A glutamate near the end of a helix stands out at this site, with several heavy-chain residues of the starting antibody Fv gathered around it. It belongs to our target, a DUF6471 domain-containing protein from Comamonadaceae. Every structure and binding effect we discuss is computed, not measured.

Target: MTTRTTAASSSQTPEWAEWEELAWSTLVDAMKQHKVGYKVLSRELEKFGIYESPGQLNRKVNRKKFSAAFLLACLEAIDPDGEG

Starting antibody: VH: DVQLQESGPSLVKPSQTLSLTCSVTGDSITSYQWSWIRKFPGNRLEYMGYVLRVGLTYYNPSLKSRISITRDTSKNQYYLDLNSVTTEDTATYYCANRGLRYWGQGTLVTVSA VL: DIVLTQSPATLSVTPGNSVSLSCRASQSVESYLHWYQQKSHESPRLLIKFATTSLSGIPSRFSGSGSGTDFTLSINSVETEDFGMYFCQQSFSNPFTFGGGTKLEIK

Backbone model:
């Protein structure tokens, strides 16, 4: 038996929209926890060879359709000291 | 707290590979980014490179053709391999997290014929 | 590579007096500058991260200041346990680099 949970959505399929929102909140919450803004995120990603301006990062994050690779790189960048 | 311990040979012959182990206790190795630092005679420190939590590495350009940093998460250890050593590689080697908050005790490695 | 120049190379001080150690970067490192102490036969110890932030357990007599290219580690009322080497290190860009160190010794 398959049930579909419908969220209040715009033009996307309901299942992916909820996962996209979760990916967005995972990243933004991690940034907030570590007090990392887009300027700091940009600097840290540059050390990994990823060149995105703070403005480009802000737009890409808040579009909520970023790749899994982008998410992993950002999460790697926001706690380089392991402070938790 | 996190604790780190270097182990490996204290004497290596030129042209051989220097291999060191860092054993980590107090937390999982997967929680941090890890690095190797060395201190030459005369108090000059060099940041050799680091490995990210996802396993990607950065190596100092002066060493990237000779250096490898790897991990074994099942043993909670990470490793330095430095190949083709010369006497100029004689130094005290430290393991540390990438941000250098936690340091091992250091191990002196002498490269000598 | 970003070069960090520490001065003086050696600083002799009578316990109880205050001192300042300088670190100058060859280009801006913003606030990505960190200070370490290393006593004889010990590993380096992180004192100050990001120019001004003291680590937990570091005596309050240690403080850091500066941004961009000019940085200072201040030690108010030096104690005998403070003698040793002091290094600055930048994490602004790869490769991360260290300064040449300042030796703090008893006058």
């Amino acid at each position: 038996m398959t049930t579909r949970t419908t969220a209040a959505s715009s033009s996307q399929t309901p299942e992916w929209a909820e996962w996209e929102e979760l990916a967005w909140s995972t990243l933004v919450d991690a940034m907030k926890q570590h007090k990392v803004g887009y300027k700091v995120l940009s600097r840290e990603l540059e050390k990994f060879g990823i060149y995105e301006s703070p403005g480009q990062l802000n737009r890409k994050v808040n579009r909520k359709k970023f790749s899994a690779a982008f998410l992993l790189a950002c999460l790697e960048a926001i706690d380089p000291d392991g402070e938790g | 707290d996190v604790q780190l311990q270097e182990s490996g040979p204290s004497l290596v012959k030129p042209s051989q590979t220097l291999s060191l182990t860092c054993s980590v206790t107090g937390d999982s190795i997967t929680s941090y980014q890890w690095s190797w630092i060395r201190k030459f005679p005369g108090n000059r420190l060099e940041y050799m490179g680091y490995v990210l939590r996802v396993g990607l590495t950065y190596y100092n350009p002066s060493l990237k053709s000779r250096i490898s940093i790897t991990r074994d998460t099942s043993k909670n250890q990470y490793y330095l391999d430095l190949n083709s050593v010369t006497t100029e590689d004689t130094a005290t080697y430290y393991c540390a997290n990438r941000g250098l908050r936690y340091w091992g005790q250091g191990t002196l490695v002498t490269v000598s014929a | 590579d970003i070069v960090l120049t520490q001065s003086p190379a050696t600083l002799s001080v009578t316990p109880g007096n205050s001192v300042s150690l300088s670190c100058r970067a060859s280009q801006s490192v913003e606030s990505y500058l960190h200070w370490y102490q290393q006593k004889s036969h010990e590993s380096p110890r992180l004192l100050i991260k990001f120019a001004t932030t003291s680590l937990s357990g570091i005596p309050s007599r240690f403080s850091g200041s500066g941004s961009g290219t000019d940085f200072t580690l201040s030690i108010n009322s030096v104690e005998t346990e403070d003698f040793g080497m002091y290094f600055c290190q930048q994490s602004f860009s790869n490769p991360f680099t260290f300064g040449g160190g300042t030796k703090l010794e008893i006058k």

Numbering runs sequentially along each chain. Antibody positions are marked heavy or light; unmarked contact partners, like that glutamate, Glu76, are the target's.

## Light 94 and 96

Our first candidate combines light Asn94Tyr and Phe96Tyr in CDR-L3. The asparagine hydrogen-bonds to Lys47's backbone, and the phenylalanine rests against that lysine. The pair is predicted to be very damaging. Light Tyr96 keeps its contact, but Tyr94 finds no stable partner, so the lost bond may matter.

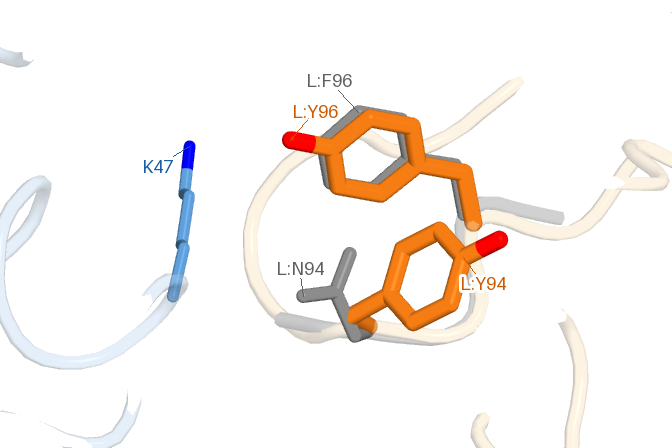
Light Asn94Tyr and Phe96Tyr near Lys47, with old side chains gray, new ones orange and the target blue. Each close-up shows one of several predicted models, with close polar atoms joined by dashes; some don't hold up in repeat predictions, and the text doesn't count them.

## Heavy 98

Heavy Arg98Ser replaces a CDR-H3 arginine that forms a salt bridge with Glu44 and sits near the like-charged Lys47. This is expected to reduce affinity sharply. The candidate's placement is too uncertain to establish why.

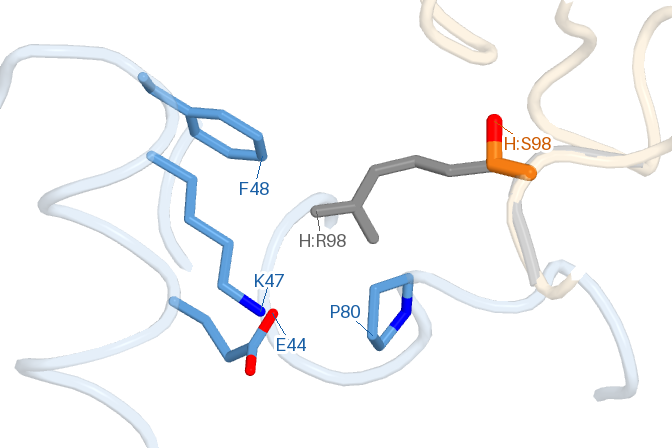
Heavy Arg98Ser with Glu44, Lys47 and Phe48.

## Heavy 32, light 91

Next come heavy Tyr32Lys, where the CDR-H1 ring touches Gly82, and light Ser91Asp, where the backbone hydrogen-bonds to Lys47. Together they are computed to be favorable and become the template. Heavy Lys32 lies against Asp81, and light Asp91 keeps the backbone bond. Both put an opposite charge near a target charge, which may help.

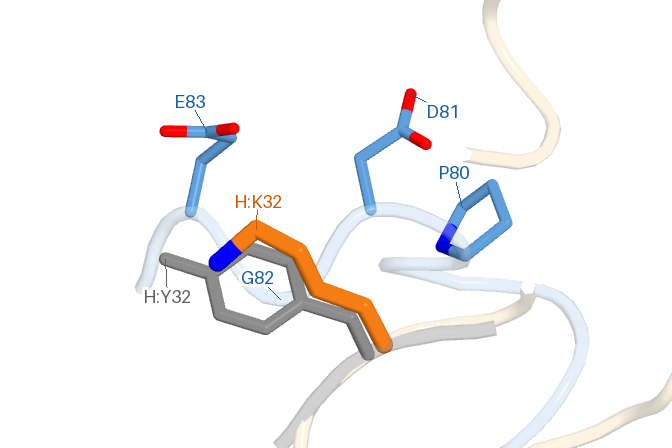
Heavy Tyr32Lys beside Asp81 and Gly82.

## Heavy 97

Heavy Asn97Tyr changes a hydrogen-bond partner of Asp81. It is predicted to weaken binding greatly. The ring merely leans on Asp81, and despite gains elsewhere, heavy Gln33 loses backbone bonds to Glu76 and Pro80. The extra bulk probably displaces its neighbors.

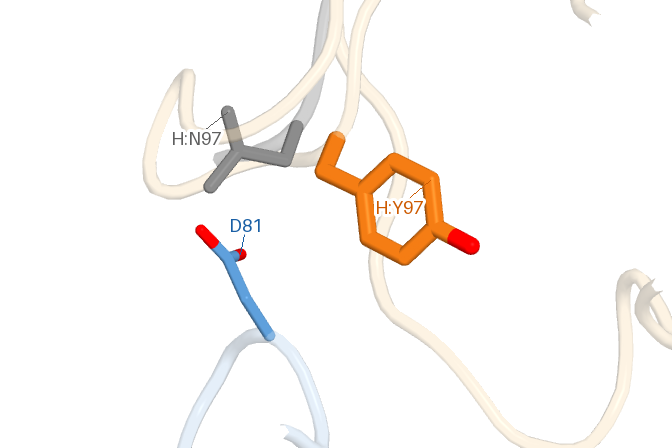
Heavy Asn97Tyr beside Asp81.

## Heavy 58

In CDR-H2, heavy Tyr58Ile replaces a ring that touches Phe48 and hydrogen-bonds to its backbone. The change is expected to enhance affinity, so it joins the template. Isoleucine retains only the packing, suggesting that nonpolar fit matters more here than the bond.

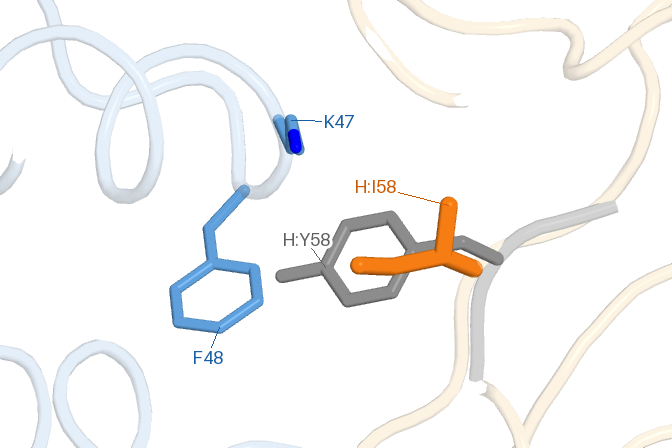
Heavy Tyr58Ile beside Lys47 and Phe48.

## Heavy 58 again

Heavy Ile58Ala shortens that same contact with Phe48. The result is computed to be unfavorable. Alanine only grazes Lys47 and is apparently too small to reach the ring.

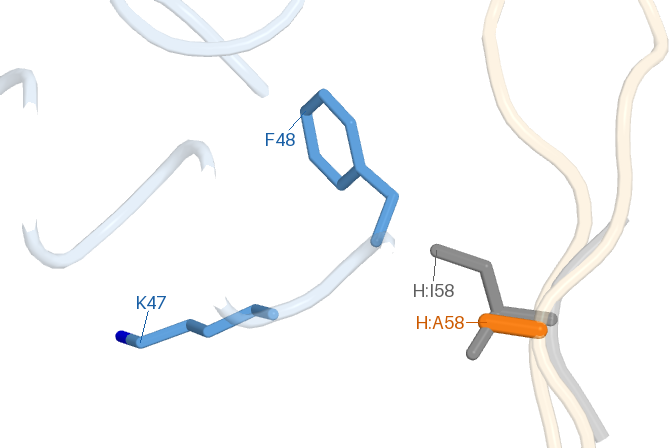
Heavy Ile58Ala near Lys47 and Phe48.

## Light 92

Light Phe92 lies along Arg43 and hydrogen-bonds to it through its own backbone. Light Phe92Glu is predicted to weaken binding. The glutamate and light Glu30 both gain salt bridges to Arg43, but the backbone bond disappears. Charge pairing seems a poor substitute for an aromatic face against arginine.

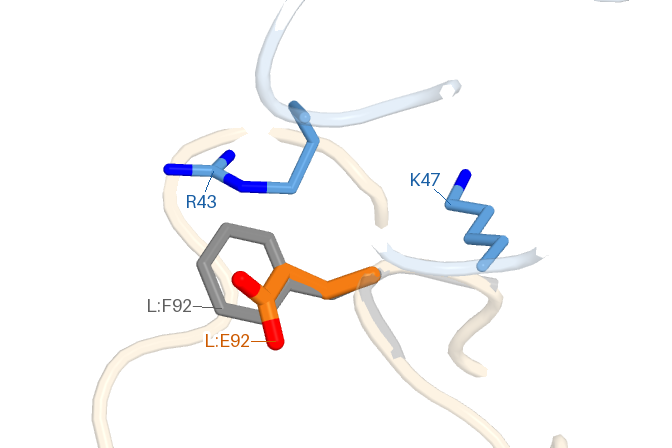
Light Phe92Glu with Arg43 and Lys47.

## Heavy 98, light 92

This candidate pairs heavy Arg98Pro, at an arginine whose only notable neighbor is now Lys47, with light Phe92Gly, at the ring against Arg43. A steep drop in affinity is expected. Proline just brushes Asp81, glycine keeps the backbone bond without the packing, and some heavy-chain contacts with Glu76 vanish. Either change could be responsible.

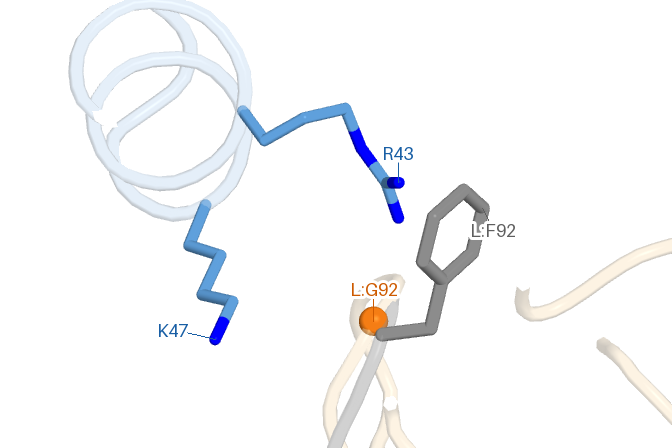
Light Phe92Gly with Arg43 and Lys47.

## Heavy 99, light 94

Heavy Gly99Asp comes with light Asn94Gln. The glycine's backbone bonds to Asp81, and the asparagine bonds to Lys47's backbone. The combination is computed to be strongly unfavorable. Glutamine preserves its bond, while aspartate loses the glycine's and presses against Asp81, making charge repulsion the likelier cause.

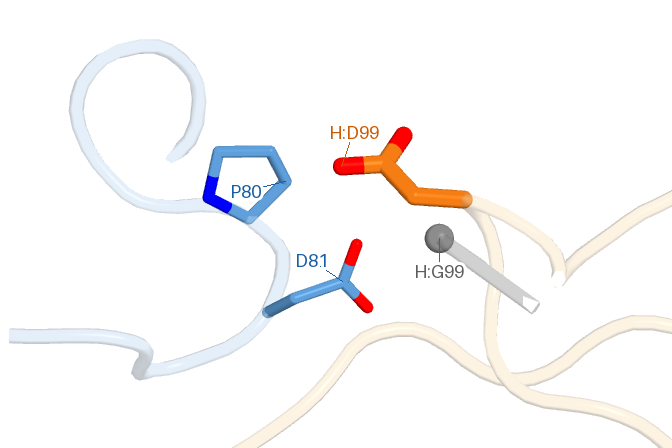
Heavy Gly99Asp beside Pro80 and Asp81.

## Heavy 50 and 98

Heavy Tyr50Met alters a ring skimming Lys47 and Phe48, while heavy Arg98Ala removes the charge near Lys47. These are predicted to be highly damaging. Neither new residue holds a contact, and the bonds from heavy Gly99 and light Asn94 are lost. The arginine may support the interface in ways its contacts don't reveal.

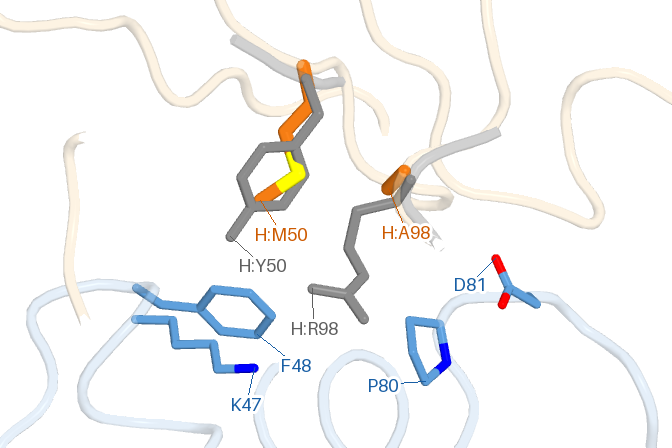
Heavy Tyr50Met and Arg98Ala near Lys47, Phe48 and Asp81.

## Heavy 58, light 92

Heavy Ile58Leu and light Phe92Gln change the residues against Phe48 and Arg43, respectively. The candidate is expected to reduce affinity. Both still touch their partners, but light Gln92 lacks the backbone bond. Losing the aromatic ring may again contribute, though leucine's effect cannot be separated.

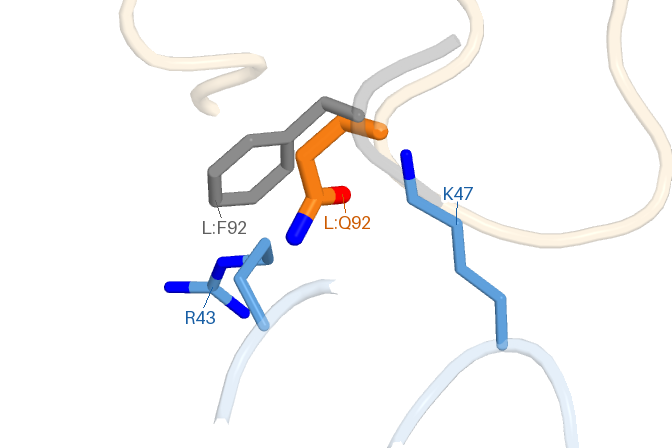
Light Phe92Gln with Arg43 and Lys47.

## Both positions 32

Heavy Lys32Tyr restores the original residue beside Asp81, and light Tyr32Phe removes a hydroxyl from the CDR-L1 ring against Arg43. Binding is predicted to weaken markedly. Both contacts persist and so explain little, although losing the positive charge near Asp81 could matter.

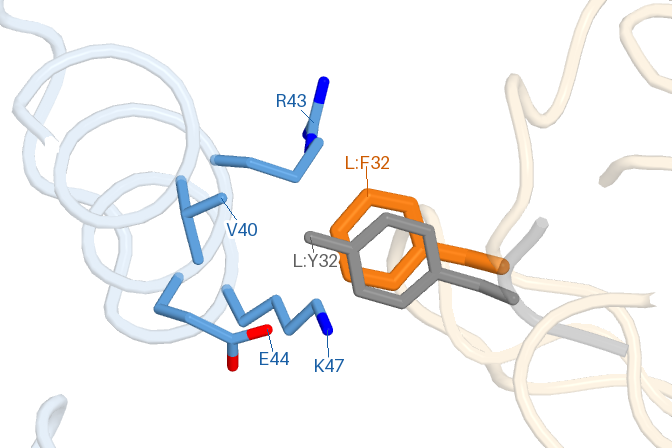
Light Tyr32Phe with Arg43, Glu44 and Lys47.

## Heavy 50

Heavy Tyr50Glu revisits the ring at the fringe of Lys47 and Phe48. This change is computed to be unfavorable. Glutamate finds no lasting partner, even with the lysine nearby, so it may add charge without compensation.

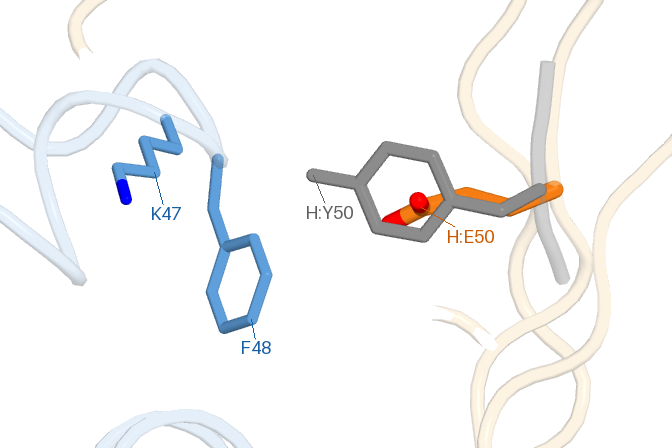
Heavy Tyr50Glu near Lys47 and Phe48.

## Heavy 31 and 53

Now we combine heavy Ser31Asp, at a serine grazing Gly82, with heavy Arg53Tyr. That CDR-H2 arginine forms a salt bridge with Glu76 and bonds to the backbones of Leu75, Glu76 and Asp79. The pair is predicted to be severely damaging. Tyrosine bonds to the Asp79 and Gly82 backbones but loses the salt bridge, while aspartate stays peripheral. Both changes make the antibody more negative beside an acidic patch, a plausible penalty.

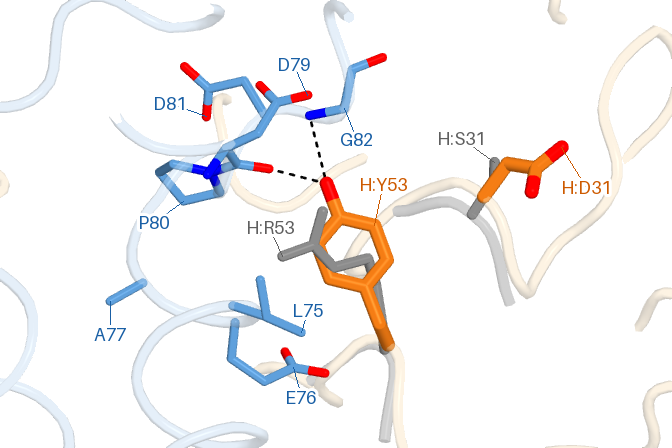
Heavy Ser31Asp and Arg53Tyr with Glu76, Asp79 and Gly82.

## Heavy 53

Heavy Arg53His changes that partner of Glu76 on its own. Affinity is expected to fall. Histidine hydrogen-bonds to Glu76 and the backbones of Asp79 and Pro80, but makes no salt bridge. A mostly neutral ring probably suits this patch less than a full positive charge.

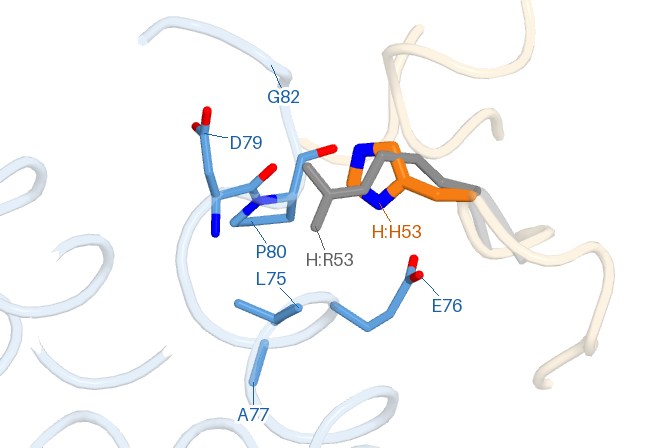
Heavy Arg53His with Glu76, Asp79 and Pro80.

## Heavy 53 and 99

Heavy Arg53Lys, again at the salt bridge to Glu76, accompanies heavy Gly99Thr, at the backbone bond to Asp81. The pair is predicted to be advantageous and is carried forward. Lysine still touches Glu76 but pairs its charge with Asp79. Threonine nestles against Pro80 and hydrogen-bonds to Asp81, without aspartate's repulsion. Either or both may supply the gain.

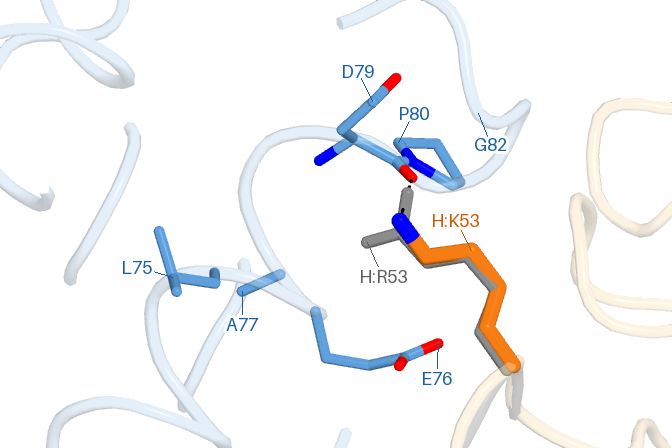
Heavy Arg53Lys with Glu76 and Asp79.

## What the target wants

The best design carries heavy Tyr32Lys, Arg53Lys, Tyr58Ile and Gly99Thr, plus light Ser91Asp. Its modelled interface is confident, and it is predicted to bind far more strongly than the start.

Final antibody: VH: DVQLQESGPSLVKPSQTLSLTCSVTGDSITSKQWSWIRKFPGNRLEYMGYVLKVGLTIYNPSLKSRISITRDTSKNQYYLDLNSVTTEDTATYYCANRTLRYWGQGTLVTVSA VL: DIVLTQSPATLSVTPGNSVSLSCRASQSVESYLHWYQQKSHESPRLLIKFATTSLSGIPSRFSGSGSGTDFTLSINSVETEDFGMYFCQQDFSNPFTFGGGTKLEIK

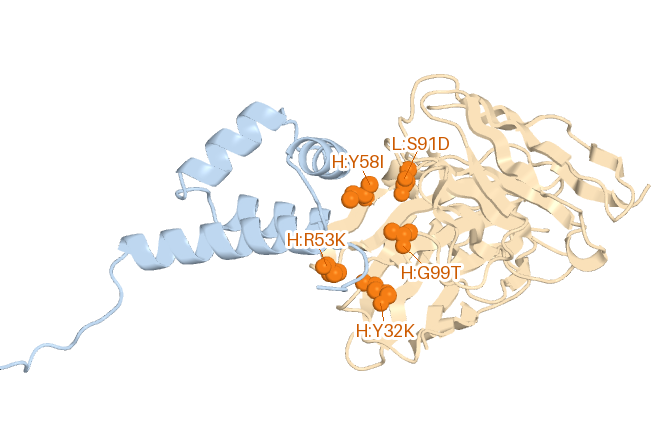
The final complex, with the target pale blue, the antibody pale orange and changed side chains as orange spheres.

Along the acidic stretch from Glu76 to Asp81, the predictions favor positive charge at heavy 53 and probably heavy 32, with small, neutral hydrogen-bonding side chains at heavy 97 and 99. Heavy Gln33, Leu52 and Val54 also hold Glu76, though none was varied. Phe48 suits a branched nonpolar partner, isoleucine at heavy 58.

On the basic side, they favor phenylalanine at light 92 against Arg43. Around Lys47, the best design keeps light Asp91, Asn94 and Phe96, each tested only in paired changes. Heavy Tyr50 and Arg98 appear worth retaining despite their sparse contacts.

The predictions argue against negative charge beside Asp81, a bulky ring at heavy 97, a side chain too short to reach Phe48, and trading the aromatic contact with Arg43 for a salt bridge.